Student: The target is a PaaI family thioesterase from Bacteroidota: MRKIYNPFAGQEGYNCFGCSPHNPYGLKMSFMETEDAVLSEWIFEENYTGYKDVLHGGIQATLMDEIASWYVFVKLKTGGVTSSMQVKYLRPVQGIGQTIRLEARLKEKHHRLAIMIVKLFDQSGELCSESEITYYVFPEELARKRLAFPPAQSFYLSDEI

The starting design is a minibinder of 63 residues: GPTIEQLLDRLFMYLAYKFAAQAERLDEESGEDTEAEDAAVFKAQEDTLYYVSDIMDAHEASQ

Structure prediction before any mutation:
Amino acid sequence: MRKIYNPFAGQEGYNCFGCSPHNPYGLKMSFMETEDAVLSEWIFEENYTGYKDVLHGGIQATLMDEIASWYVFVKLKTGGVTSSMQVKYLRPVQGIGQTIRLEARLKEKHHRLAIMIVKLFDQSGELCSESEITYYVFPEELARKRLAFPPAQSFYLSDEI
Amino acid sequence: GPTIEQLLDRLFMYLAYKFAAQAERLDEESGEDTEAEDAAVFKAQEDTLYYVSDIMDAHEASQ
């Protein structure tokens, strides 16, 4: 399991709702990877409730969309746009303050379409929601020029050198 | 009004989203008898995005 660094954080104008550490209203997600997955742990804070003590379904969808984009960044080594999402809500995520766990894996890739499966677990390890997310991915050159996609090595660089 | 740079950025993103939707519809209807036609559409999408990107590069270089 390896930590993924956020190379976008140094870019001027970067304020992503999902992953920017500088967005005071954002989710501030961070990520790790295994050979075939991207993982995230995220704390359910009170301001993200829907019904009392329940994580809002729209926030769950946003968490899932964000980790899918990070799969594209680090596994497919490019950027893209979300084409569609289908989310199934299986159990409520109950309990403000708990740690939520997400994992994203590639289901298949057809030409420019990357189809990913994302699963969201509560702190007890119960599967609470899952999604199938389709991304339209660009050639890396276009992503670098038009989406400010950083060099692939920057996702793993350390300031210690 | 918007600058030329802003208009080109908007055009690029607009096309990207339209092409993503088109690609998904093609994938839903894909089969062995549509493979060559699908590939041509995906190539045309990519060529078009590169074309707009090249115009953006040329404009930036002229500033």

How does it sit on the target?

Tutor: It uses two helices. On the first, Phe12 and Ala16 lie against target Phe138, Ala20 and Ala23 meet target Tyr136, and Glu24 hydrogen-bonds to target Ser83 and Ser84. On the second, Gln45 hydrogen-bonds to target Tyr136, Leu49 touches target Phe138, and Asp57 and Glu60 form salt bridges with target Arg146. All structures and binding effects here are computed, and would need experiments to confirm them.

Student: Does the first step, Ala23Ser, reduce binding to the target?

Tutor: No, predicted binding holds. Alanine on the first helix rests against target Leu113 and Tyr136, and serine does the same, its hydroxyl finding no hydrogen-bond partner on the target. The starting design remains the parent sequence, the one on which the next substitution is made.

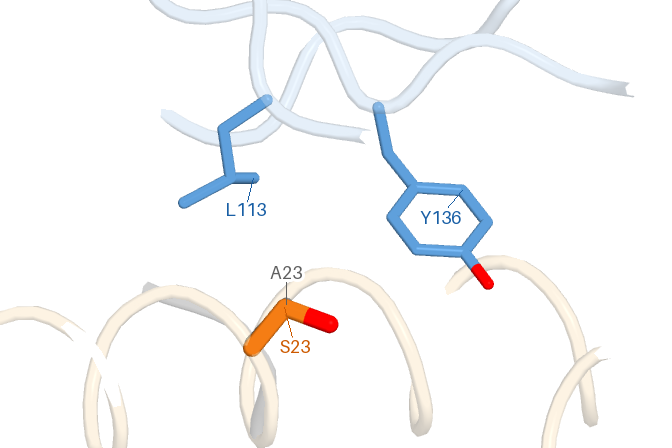
Ala23Ser, with the old side chain in gray, the new one in orange, and target Leu113 and Tyr136 in blue. Only one of the repeated predictions is pictured each time, with dashes for its possible hydrogen bonds; some don't hold up in repeat predictions, and the text doesn't count them.

Student: Is Ala16Tyr likely to hurt the interaction?

Tutor: Yes, it is predicted to hurt, and is dropped. Alanine touches only target Phe138, while tyrosine also reaches Gly80, Val81 and Tyr136, hydrogen-bonding to the Tyr136 backbone. However, binder Leu49 loses its contact with target Phe138, so the large ring may make its contacts at the expense of the existing fit.

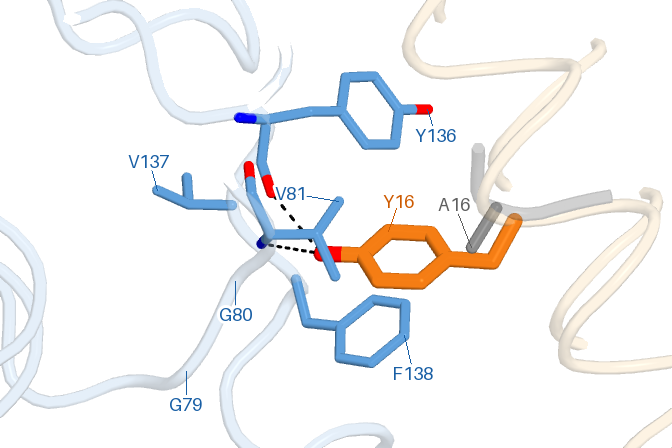
Ala16Tyr among target Gly80, Val81, Tyr136 and Phe138.

Student: Which word fits binding with Leu49Pro, stronger or weaker?

Tutor: Weaker, by a large predicted margin, so leucine stays. Either residue touches target Phe138, but with proline, binder Gln45 loses its hydrogen bond to target Tyr136 and binder Glu46 leaves target Pro139. Proline lacks the backbone amide hydrogen that a helix relies on, so it probably distorts this stretch of the second helix.

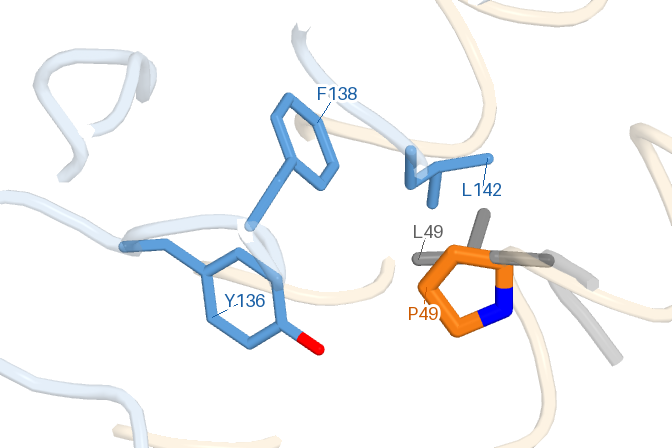
Leu49Pro beside target Tyr136, Phe138 and Leu142.

Student: Does Tyr50Phe reduce binding?

Tutor: No, modelled binding holds, and the parent sequence is unchanged. Both rings, projecting from the second helix, lie against target Pro139 and Leu142, and phenylalanine also meets Glu141. The tyrosine hydroxyl seems to contribute little.

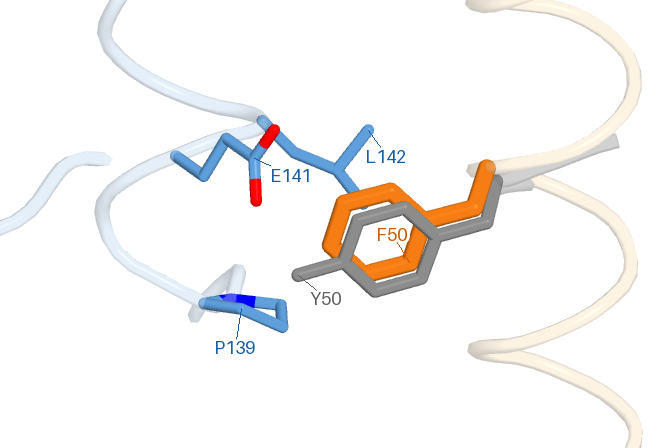
Tyr50Phe with target Pro139, Glu141 and Leu142.

Student: Would Ala23Gly be likely to hurt the interaction?

Tutor: No, it is predicted to help, and it enters the parent sequence. Glycine gives up alanine's contact with target Tyr136 and only grazes Leu113, but binder Phe42 on the second helix now reaches both. Removing the methyl group may let that ring settle onto the target, which would also explain why serine brings no gain.

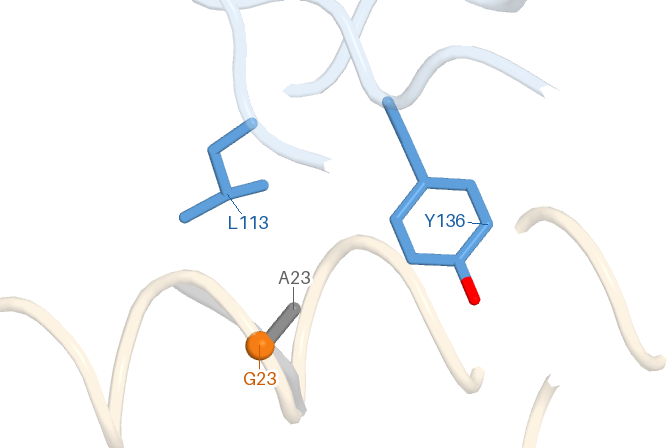
Ala23Gly next to target Leu113 and Tyr136.

Student: Is binding stronger or weaker with Gln45Leu?

Tutor: Far weaker in the prediction, so glutamine is retained. It lies against target Tyr136 and hydrogen-bonds to it, whereas leucine keeps no steady contact with the target. Binder Phe42 also loses touch with target Arg112. Leucine is similar in size but has no polar group, which suggests that the amide matters.

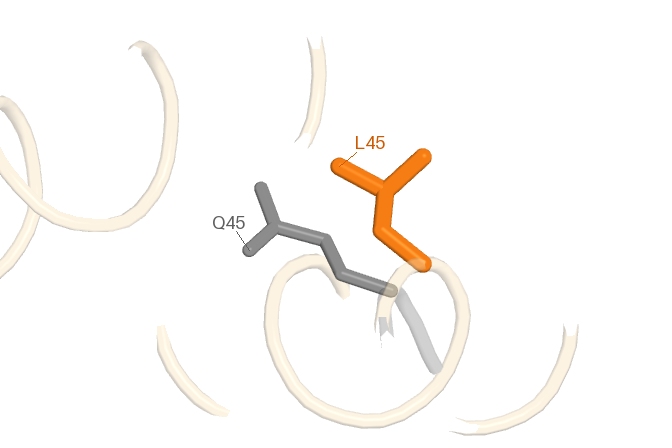
Gln45Leu, with the old binder overlaid on the new pose and no target residue near enough to be drawn.

Student: With Gly23 in place, does Tyr50Phe reduce binding?

Tutor: No, computed binding again holds, and Tyr50 stays. As before, phenylalanine keeps the contacts with target Pro139 and Leu142 and adds Glu141. In both backgrounds, an aromatic ring appears to be enough for this largely nonpolar patch.

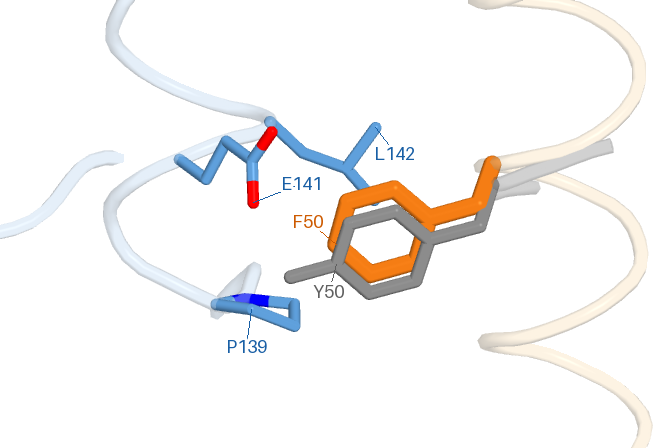
Tyr50Phe alongside target Pro139, Glu141 and Leu142.

Student: Is Ala20Phe likely to harm the interaction?

Tutor: Yes, the predicted harm is large, and the substitution is discarded. Alanine on the first helix sits against target Tyr136. The phenylalanine variant cannot be placed reliably on the target, so there are no new contacts to interpret. A plausible inference is that the helix lies too close here to admit a ring.

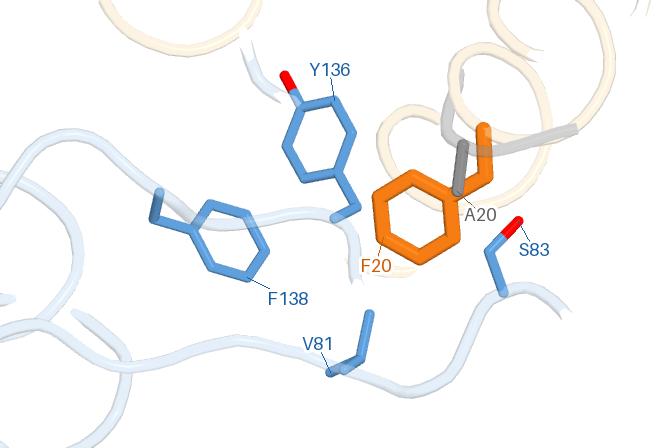
Ala20Phe with target Val81, Ser83, Tyr136 and Phe138.

Student: Stronger or weaker for Asp27Lys?

Tutor: Stronger, according to the prediction, and Lys27 joins the parent sequence. Aspartate on the first helix touches target Leu113 but puts a negative charge near target Glu108. Lysine forms a salt bridge with that glutamate and lays its long chain against target His110, Leu113 and Ile115. Both relief from repulsion and the wider contact could contribute.

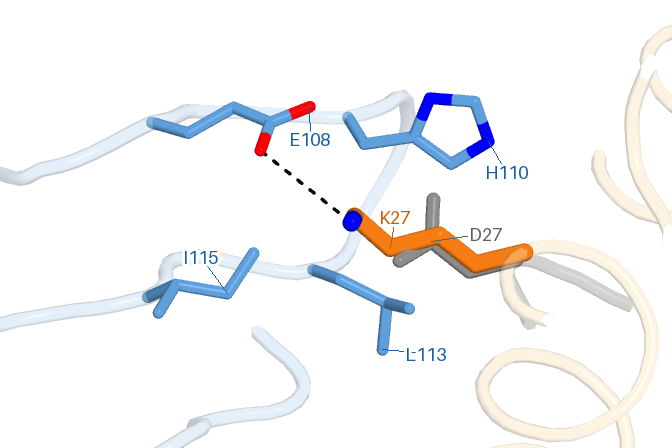
Asp27Lys among target Glu108, His110, Leu113 and Ile115.

Student: Does Lys27Tyr then reduce binding?

Tutor: No, binding is expected to hold, and lysine is carried forward. Tyrosine covers the same target His110, Leu113 and Ile115, and replaces the salt bridge to Glu108 with a hydrogen bond. A positive charge therefore seems optional, provided the side chain covers this patch and offers the glutamate a partner.

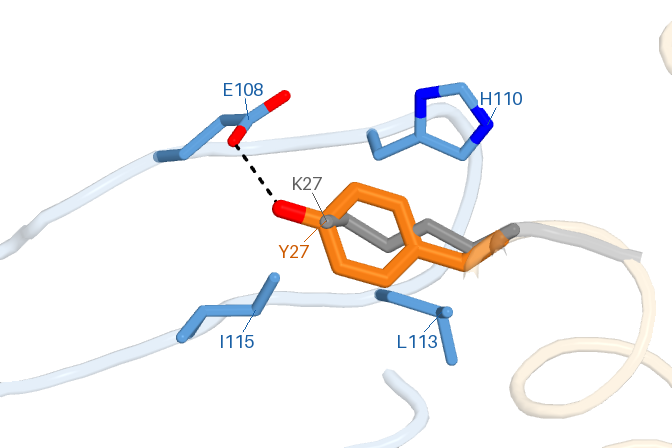
Lys27Tyr among target Glu108, His110, Leu113 and Ile115.

Student: Is Gln45Ile likely to hurt the interaction?

Tutor: Yes, the modelled interaction suffers, so Gln45 remains. Isoleucine does touch target Tyr136, but cannot reproduce glutamine's hydrogen bond, and binder Phe19 loses its own contact with that tyrosine. Nonpolar contact appears to be a poor replacement for the polar link.

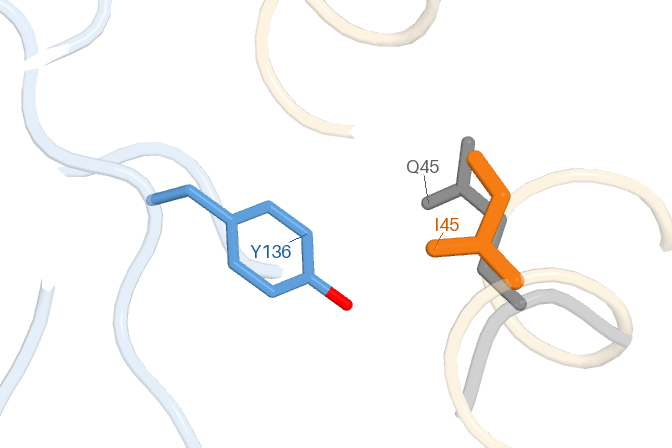
Gln45Ile beside target Tyr136.

Student: Which describes binding with Glu24Gly, stronger or weaker?

Tutor: Neither; it is predicted to be about equal, and Glu24 stays. Glycine loses the hydrogen bonds to target Ser83 and Ser84 and the contact with Thr134, only brushing Ser83 and Leu113. The backbone of binder Ala20 picks up a hydrogen bond to target Ser83, which may compensate. Alternatively, glutamate's bonds may barely repay the cost of shedding its water.

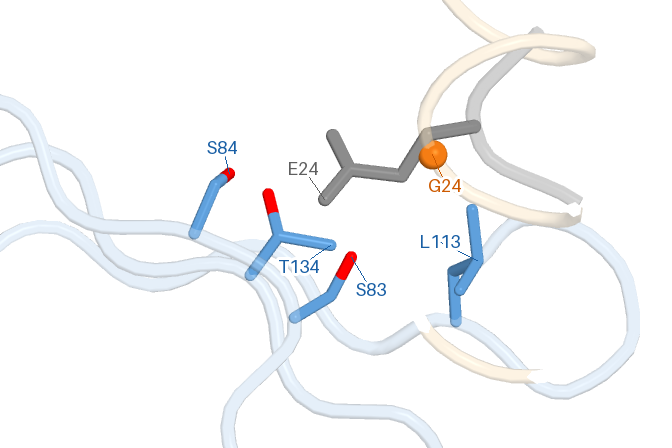
Glu24Gly with target Ser83, Ser84, Leu113 and Thr134.

Student: Does Glu46Met reduce binding?

Tutor: No, predicted binding holds, leaving the parent sequence as it is. Glutamate on the second helix forms a salt bridge with target Arg112 and touches Pro139. Methionine lies against both and also reaches target Tyr136, so the added nonpolar contact may offset the lost charge pair.

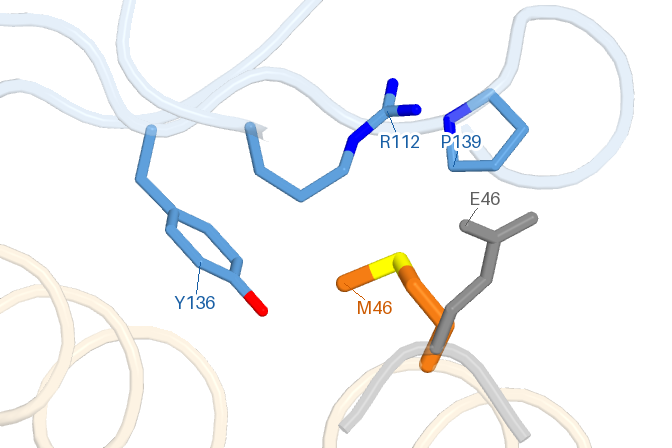
Glu46Met near target Arg112, Tyr136 and Pro139.

Student: Would Glu5Ala be likely to hurt the interaction?

Tutor: No, it is computed to help, and Ala5 is taken into the parent sequence. Neither residue, early in the first helix, has a lasting contact with the target, so the contacts do not explain this step. Alanine favors helices and removes a charge, but any indirect effect is conjecture.

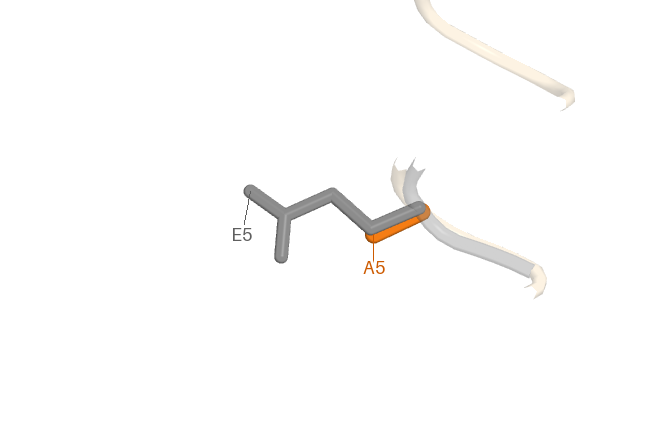
Glu5Ala, with no target residue close enough to be drawn.

Student: Is binding stronger or weaker with Gln45Arg?

Tutor: Weaker, as modelled, and glutamine is kept. Its hydrogen bond to target Tyr136 disappears, and arginine finds no stable partner on the target. Arginine can donate hydrogen bonds, so polarity alone seems insufficient; glutamine's length and neutral amide probably suit the site.

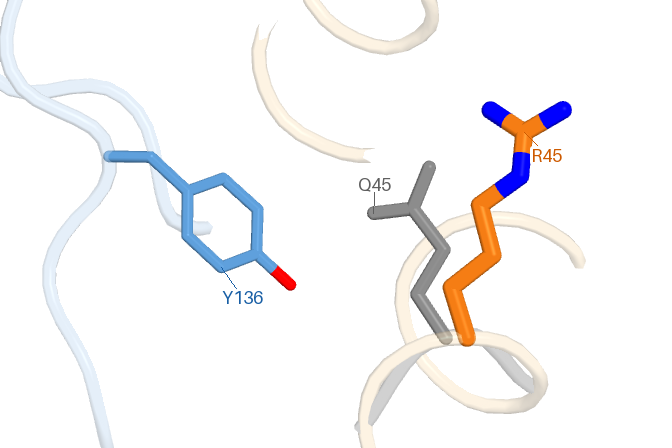
Gln45Arg beside target Tyr136.

Student: Does Asp57Ser reduce binding?

Tutor: No, it holds in the prediction, and Asp57 stays. Late in the second helix, aspartate forms salt bridges with target Lys145 and Arg146, while serine only hydrogen-bonds to Arg146. The backbone of binder Ser53 gains a hydrogen bond to that arginine, and binder Glu60 still pairs with it, which may cushion the loss.

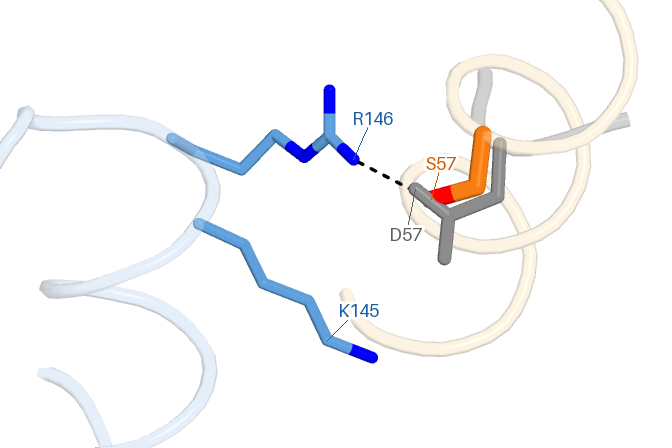
Asp57Ser with target Lys145 and Arg146.

Student: Is Ala39Gln likely to hurt the interaction?

Tutor: No, the predicted interaction stays about the same, so the substitution is not adopted. Alanine on the second helix scarcely reaches target His111, whereas glutamine rests against it and forms a hydrogen bond. Fixing a flexible side chain against a loop may cost about as much as the bond provides.

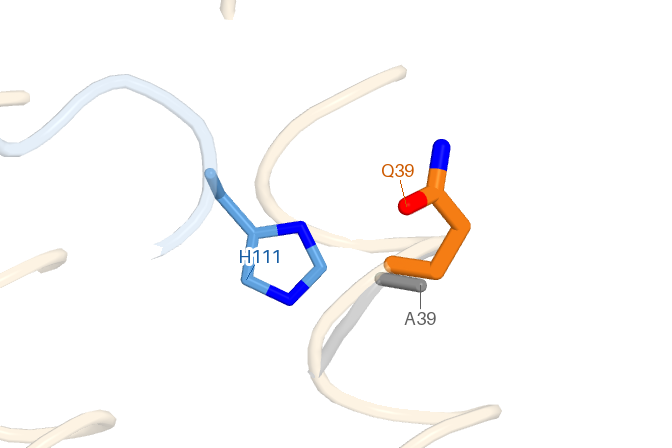
Ala39Gln next to target His111.

Student: Which design comes out best overall?

Tutor: The Glu5Ala/Ala23Gly/Asp27Lys variant, which has a confidently modelled interface and is predicted to bind far better than the start. Its sequence is: GPTIAQLLDRLFMYLAYKFAAQGERLKEESGEDTEAEDAAVFKAQEDTLYYVSDIMDAHEASQ

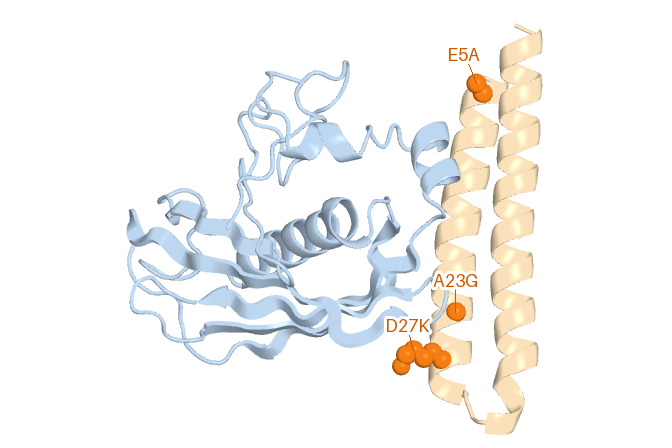
The whole complex, with the target in pale blue, the binder in pale orange and Glu5Ala/Ala23Gly/Asp27Lys marked as orange spheres.

Student: So what does this target want from a binder?

Tutor: The predictions favor a close fit around target Tyr136 and Phe138, with small residues on the binder's first helix: alanine at 16 and 20, and glycine at 23, which seems to make room for Phe42. Binder Phe12, Phe19 and Leu49 supply the surrounding nonpolar contact. Gln45, hydrogen-bonded to target Tyr136, is favored over leucine, isoleucine and arginine. At binder position 27, a long side chain that can partner target Glu108, lysine or tyrosine, is preferred to aspartate. Away from the interface, Ala5 is favored for reasons the contacts leave open.

Other binder positions look more forgiving. Position 50 takes tyrosine or phenylalanine, and Glu24, Glu46 and Asp57 each tolerate the one replacement tried, despite their polar contacts. The predictions argue against bulky rings at 16 or 20, proline at 49, loss of the amide at 45, and a negative charge facing target Glu108.